A nanobody against a YdhG-like domain-containing protein

Our target is a YdhG-like domain-containing protein from unclassified Microbacteriaceae, or possibly one domain of it.

The target sequence: MPKPTPESVDAYLAGLDAPHRELMSAILDFALTEFPGTTTTIAWKKPHVKLGSEYVLGLEALTHHLFFHPFSEKIITDFASRLTEYKTGKRSIQIPLGWEFDSELMRDILSARIAQVG

The starting nanobody, numbered sequentially along the chain: QVQLQESGGGLVQAGSSLRLACAATGSISNISSSGWYRQAPGKQRGMVAIISEFGYTYYADSVKGRFTISRDNAKNTVYLQMNSLKPEDTATYYCHATARDEVNGVSGRVAYWGQGTQVTVSS

Folding the sequences together gives this model.
């Protein structure tokens, strides 16, 4: 049974428990506030941040964390020394639900991605 | 549309306290988060504190333990209690909010900003 595509970012968030919802909402709102011209949308059935037509961040709620996807293997590599406390994949960072909101790290990662796309 | 009005700034001596207020009007039921940013001359605007619509709070490291964000839902007002003020807290403090915007058919959130209120901390 394929899962339906959420109608909106807020519809996706409404289906989450409070810890996932609050952290994901905070990350989305931070991106919009820090980077004028960005928007949010659903893509691949998950919340995303875009600048124009380019994807700069994807988020997904998993059982014990958020999947944080900056769309760039280079960013994961370049930020490796600042990501030593995180579990990372090739293009992803796991954000634990009890995460101390690190606004400087998040700003720097998103800024690097935005610089890649334009 | 959301309108934000800051108040409570001023000139104080180091070690003093101030309480900033940000009253929200307009389409306030759509607000997803509110908070405070600050900008000192020659610096980028930086996050100070954020409070979600459900009461979760986030703080910049430089203000943790000294500043407290809170919200009075009856007055649609967000407060920043600033204790133990230091000269490096001198800045223009901006209220901000993000709100749900139904302009596009997928989803949108929009950022709104207040006009700013000056906080000056003298040594």
């Amino acid at each position: 049974m394929p899962k339906p595509t959420p109608e909106s970012v807020d519809a996706y968030l409404a289906g989450l428990d409070a810890p996932h919802r609050e952290l994901m909402s905070a990350i989305l709102d931070f991106a919009l506030t820090e980077f004028p011209g960005t928007t949010t949308t659903i893509a691949w059935k998950k919340p995303h941040v875009k600048l124009g037509s380019e994807y700069v961040l994807g988020l997904e709620a998993l059982t014990h964390h958020l999947f944080f996807h900056p769309f760039s293997e280079k960013i994961i590599t370049d930020f490796a020394s600042r990501l030593t406390e995180y579990k990372t994949g090739k293009r992803s960072i796991q954000i634990p639900l009890g995460w101390e909101f690190d606004s400087e790290l998040m700003r720097d990662i998103l800024s690097a991605r935005i610089a890649q796309v334009g | 549309q959301v309108q934000l009005q800051e108040s409570g700034g001023g000139l104080v001596q180091a070690g003093s306290s101030l309480r900033l207020a940000c009253a929200a009007t307009g389409s306030i039921s759509n607000i997803s988060s509110s908070g405070w940013y600050r900008q000192a001359p020659g610096k980028q605007r930086g996050m100070v504190a954020i409070i979600s619509e459900f009461g979760y709070t986030y703080y910049a490291d430089s203000v943790k333990g000294r500043f407290t964000i809170s919200r009075d839902n009856a007055k649609n007002t967000v407060y920043l209690q600033m204790n133990s003020l230091k000269p490096e807290d001198t800045a223009t403090y901006y209220c901000h909010a993000t709100a749900r915007d139904e302009v596009n058919g997928v989803s949108g959130r929009v950022a709104y900003w207040g006009q700013g209120t000056q906080v000056t901390v003298s040594s």

Every structure here is computed, and every verdict rests on a prediction about the interface, with no affinity measured.

We begin with Y56->K in the nanobody's CDR2, and it is computed to be favorable. The tyrosine packs against target E22, and so does the lysine, while framework M47 loses touch with target F101. No salt bridge appears, so the contacts alone don't explain the gain, though a flexible, positive side chain may suit this acidic spot better than a ring. This mutant becomes the parent, the design on which we make further changes.

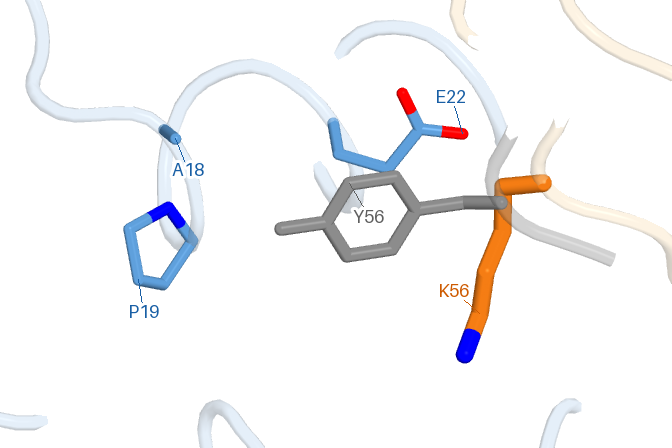
Y56->K beside target A18, P19 and E22, with the old side chain gray, the new one orange and the target's residues blue. These views use one predicted model apiece and draw its polar contacts as dashes; the text follows the consensus of the predictions, so the two can differ.

Next comes F54->Q/K56->H/R100->H, across CDR2 and CDR3, and the predicted effect is strongly negative. In the parent, F54 lies against target R21 and E22, K56 against E22, and R100 makes a salt bridge with target D10. The mutant has no reliable docked structure, so we can't say what the new residues touch. It gives up an aromatic surface and positive charges that face acidic residues, and any of those losses could matter. We keep the parent.

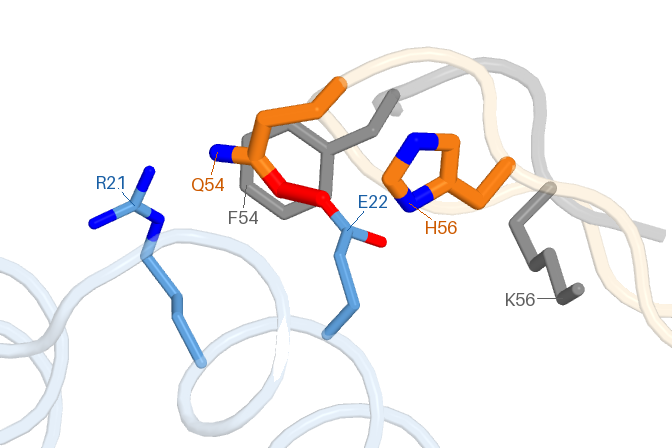
The F54->Q and K56->H changes, with target R21 and E22.

In CDR1, S32->T is predicted to stabilize the complex. Serine and threonine both hydrogen bond to target D29, so the contact itself is the same. Threonine adds a methyl group and branches close to the backbone, which may hold the hydroxyl more steadily in place, but that is an inference. We carry T32 forward.

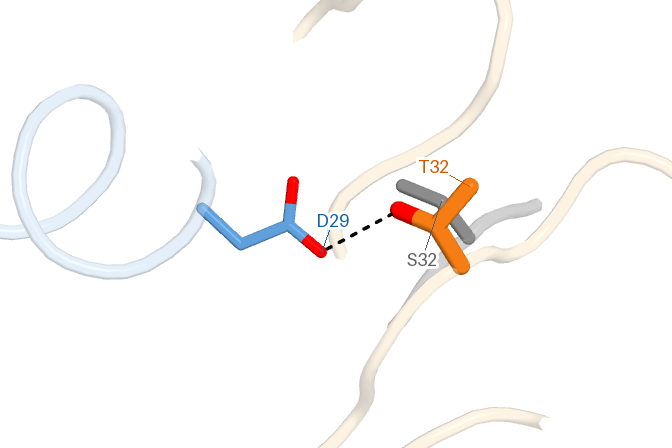
S32->T next to target D29.

For S52->V/F54->L/G105->R, the predicted effect is positive. In the parent, S52 of CDR2 has no lasting contact, whereas valine packs against target E22 and A26. L54 keeps the phenylalanine's contact with E22 and lets go of R21. In CDR3, G105 only grazes target S8, and the arginine finds no steady partner.

Around these changes, more of the nanobody engages: I50 meets target F101, Y58 reaches target L23, and the backbone of K56 hydrogen bonds to E22. Compact aliphatic side chains plausibly let CDR2 settle against the target helix, although we can't credit any one change. All three go into the new parent.

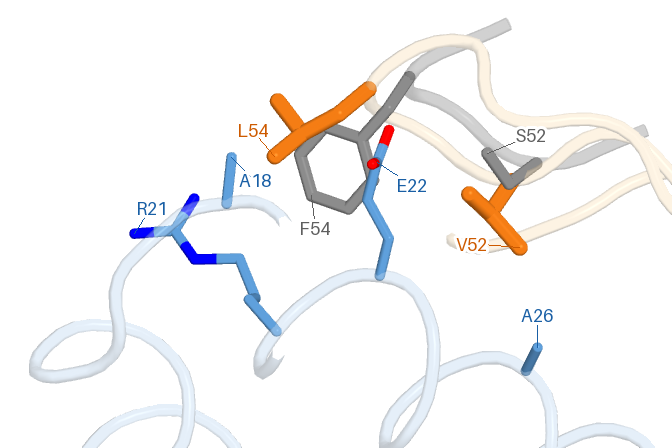
F54->L and S52->V, with target A18, R21, E22 and A26.

The mutant Y58->F/N104->G/G108->S is computed to be unfavorable. In CDR2, phenylalanine covers the same target residues as the tyrosine: L23, A26 and F101. In CDR3, position 104 has no stable contact before or after, and position 108 just brushes target T40 either way. The contacts leave this loss unexplained, and the parent stays.

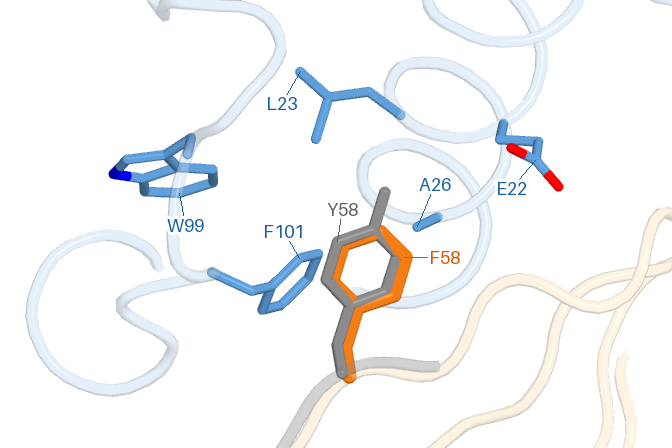
Y58->F among target E22, L23, A26, W99 and F101.

Now take R100->S, which is predicted to destabilize the complex. The nanobody's arginine both packs against target D10 and pairs with its charge. Serine still hydrogen bonds to D10, and nanobody A111 picks up a contact with target L32, but these evidently don't compensate. A short, neutral side chain probably offers too little in place of the packing and salt bridge together. We retain R100.

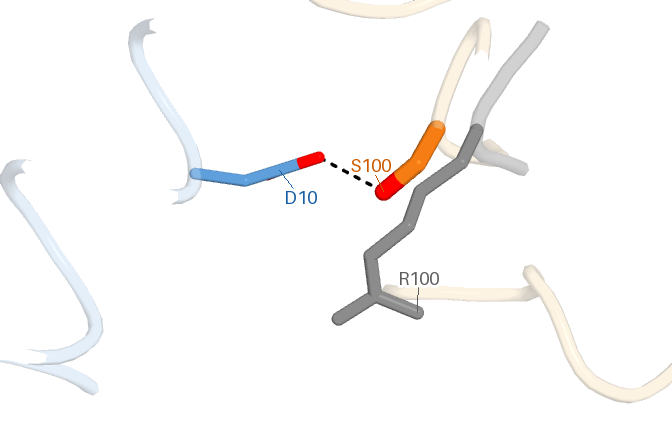
R100->S and target D10.

With N104->G on its own, the predicted effect is negative. Neither residue holds a contact with the target, so the interface gives us no direct explanation. Glycine allows more backbone conformations, and a looser CDR3 could cost more to order on binding. This change may also account for the loss in the earlier triple mutant that contained it, which leaves Y58->F and G108->S unjudged. N104 stays.

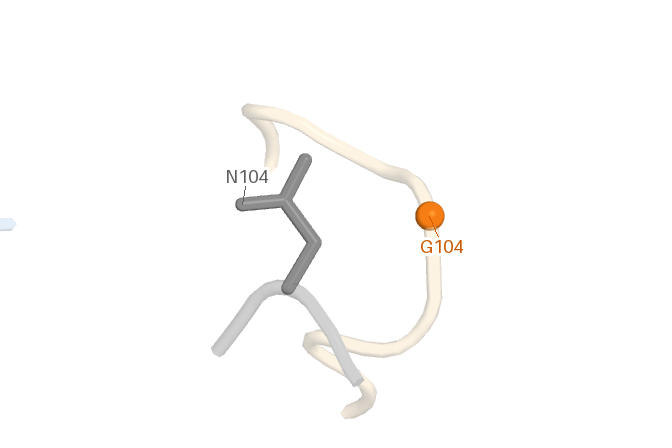
N104->G, with the old nanobody laid onto the new pose and no target residue close enough to draw.

Earlier in CDR3, T98->R is computed to be highly unfavorable. Threonine packs against target D29 and hydrogen bonds to it. Arginine keeps the packing, but its hydrogen bonds go to target T33 and the backbone of target L32, which it also lies against. Nanobody R109 gains packing on D29, while Y37 loses its packing on target E34 and I50 comes off F101.

Notice that putting a positive residue beside an aspartate doesn't guarantee a salt bridge. The long side chain seems to reach past D29 and disturb the fit elsewhere, so we keep the threonine.

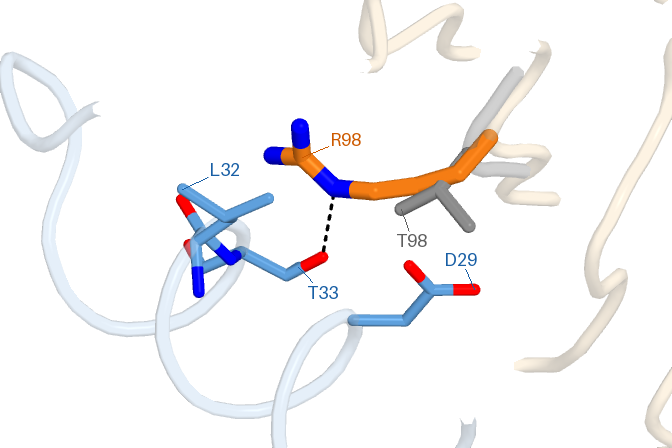
T98->R with target D29, L32 and T33.

Back in CDR2, V52->H is predicted to destabilize the complex severely. Valine sits against target E22 and A26. Histidine keeps A26 but trades E22 for S25 and D29, and two contacts that arrived with the valine mutant disappear: I50 with F101, and Y58 with L23. The likely reading is that the ring is too bulky here and lifts its neighbors off the hydrophobic patch. V52 remains.

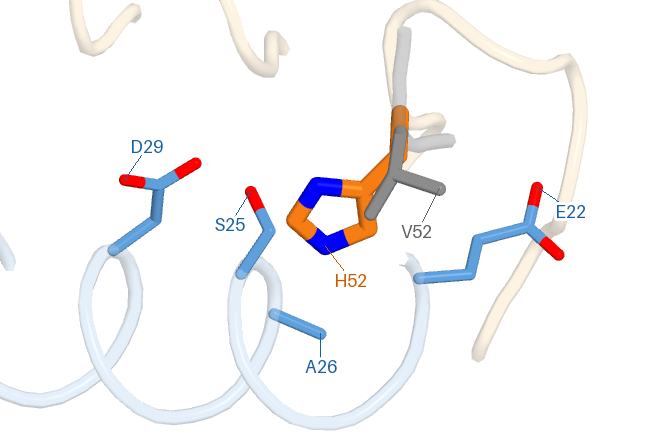
V52->H alongside target E22, S25, A26 and D29.

The CDR3 change A111->M is computed to be essentially neutral. Alanine hardly reaches target L32 and T33, and methionine packs against both. Nanobody L54 also gains contact with target A18. Against that, Y37 loses its packing on E34, and nanobody D61 comes close to the like charge of target D102. The gains and losses may simply cancel, and we stay with the parent.

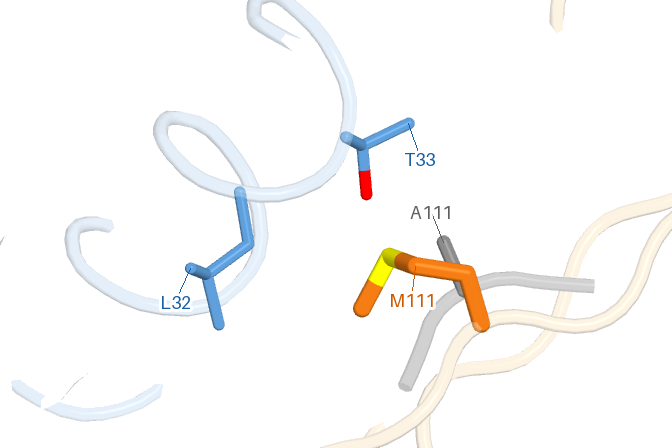
A111->M beside target L32 and T33.

For S107->R, also in CDR3, the predicted effect is sharply negative. The serine makes only a glancing contact with target T40, yet with arginine there the complex can't be modelled with any confidence. We therefore have no new contacts to examine. There may be too little room for so long a side chain, or its charge may be unwelcome. The change is dropped.

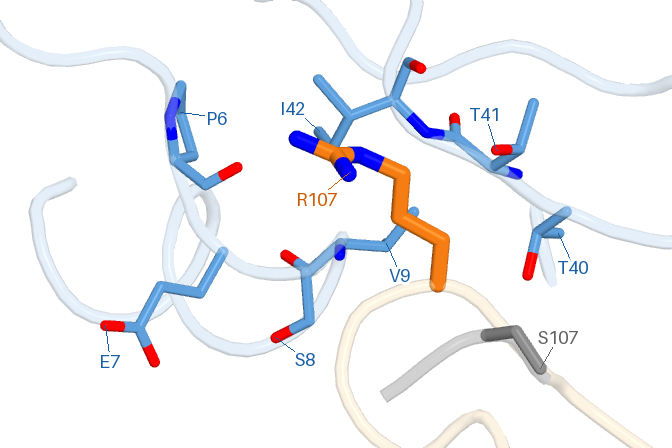
S107->R laid onto the parent's pose, with target P6, E7, S8, V9, T40, T41 and I42.

The combination N30->G/R100->I/N104->G leaves the predicted stability about where it is. Nanobody positions 30, in CDR1, and 104 have no persistent contact in either design. I100 keeps the packing against target D10 without the salt bridge, and the backbones of L54 and G55 gain hydrogen bonds to target E22.

Since N104->G is unfavorable alone, something here apparently offsets it, though we can't say what. We do learn that the salt bridge at position 100 is dispensable in this setting, perhaps because isoleucine preserves packing that serine loses. The parent is unchanged.

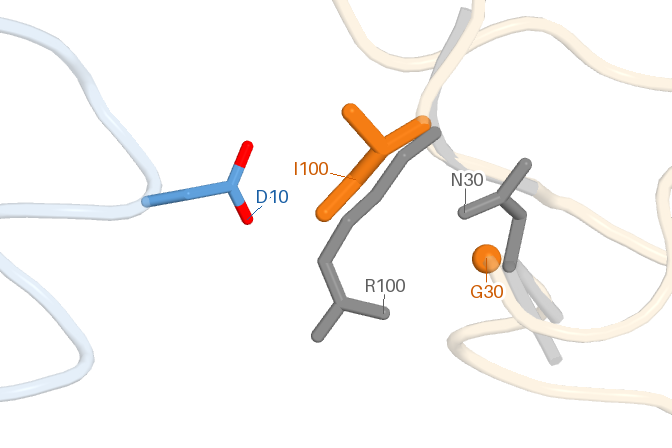
R100->I and N30->G, with target D10.

Returning to CDR2, K56->N is computed to be unfavorable. Lysine packs against target E22 and hydrogen bonds to it through the backbone. Asparagine also packs and hydrogen bonds there, and nanobody S107 gains a backbone-to-backbone hydrogen bond with target T40. However, I50 loses F101, and nanobody D61 approaches target D102. Lysine has now outperformed both tyrosine and asparagine, which is consistent with a preference for positive charge near E22. We keep it.

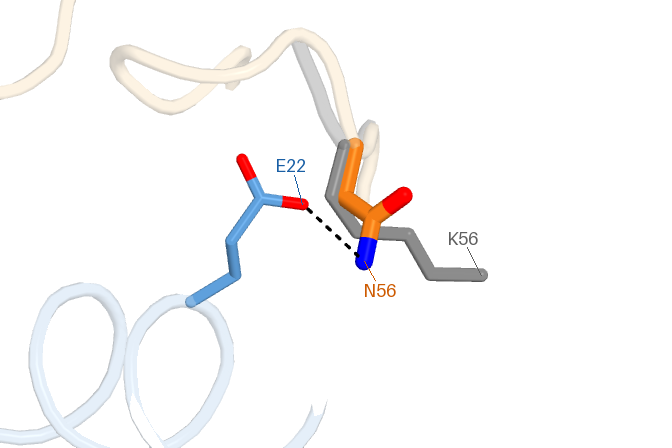
K56->N next to target E22.

The mutant T32->A/S33->Y/G108->D is predicted to destabilize the complex greatly. In the parent, T32 and S33 of CDR1 both hydrogen bond to target D29, and G108 of CDR3 skims T40. In the mutant, the whole nanobody shifts. A32 lies just within reach of target T63 and H64, Y33 packs against and hydrogen bonds to target D17, and D108 forms a salt bridge with target K3. Y58 also leaves L23.

Those new bonds belong to a different, poorer arrangement. Losing the small hydroxyl residues at D29 is a plausible cause, but D108 could contribute too. We carry none of these forward.

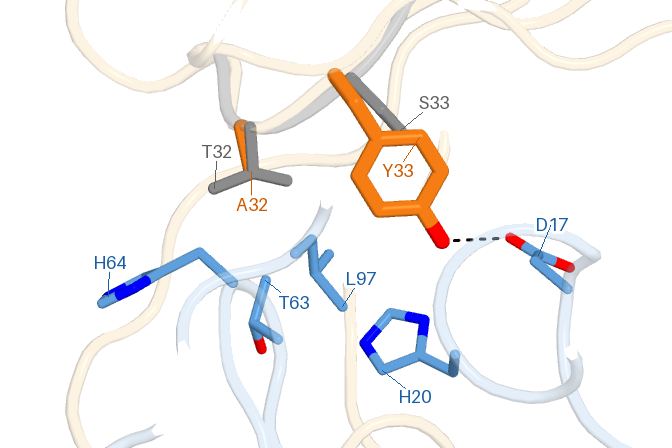
S33->Y and T32->A, with the old nanobody laid onto the new pose and target D17, H20, T63, H64 and L97 drawn.

With S107->D, the predicted effect is negligible. The serine's faint contact with target T40 gives way to aspartate packing against target S8. So this CDR3 position tolerates a short acidic residue, though it takes arginine badly, and we can't tell whether size or charge makes the difference. The parent stands.

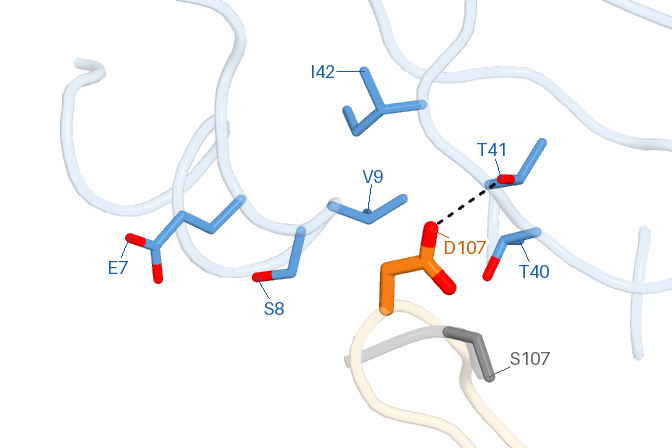
S107->D with target E7, S8, V9, T40, T41 and I42.

The best design overall carries S32->T/S52->V/F54->L/Y56->K/G105->R. It is computed to be far more favorable than the starting nanobody, and its interface is modelled with confidence.

Its sequence: QVQLQESGGGLVQAGSSLRLACAATGSISNITSSGWYRQAPGKQRGMVAIIVELGKTYYADSVKGRFTISRDNAKNTVYLQMNSLKPEDTATYYCHATARDEVNRVSGRVAYWGQGTQVTVSS

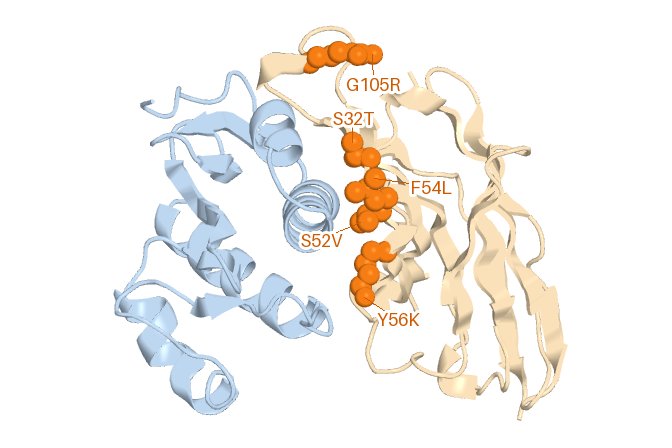
The final complex, with the target pale blue, the nanobody pale orange and the side chains that differ from the start as orange spheres.

So what does this target want from a binder? The predictions favor small hydroxyl side chains around target D29, supplied by nanobody T32, S33 and T98. They favor positive partners for the acidic surface: R109 bridges target D10 and D29, R100 pairs with D10, framework K64 pairs with target E100, and K56 lies against E22. At position 100, a side chain that packs may also serve.

On the hydrophobic patch of target L23, A26, F30 and F101, the favored design places M47, I50 and the ring of Y58, with compact, nonpolar V52 and L54 alongside at E22. Nanobody Y37, H96 and W113 cover target T33, and Y37 also hydrogen bonds to E34. These supporting residues are mostly untested, so their roles come from the modelled structure alone.

The predictions disfavor histidine at nanobody position 52, arginine at 98 or 107, serine at 100, asparagine or tyrosine at 56, and glycine alone at 104. They also caution against replacing the hydroxyl pair in CDR1. Above all, they favor side chains that fit without displacing their neighbors, since several mutants that gain a local contact but loosen the packing on target F101 or L23 are computed to be worse.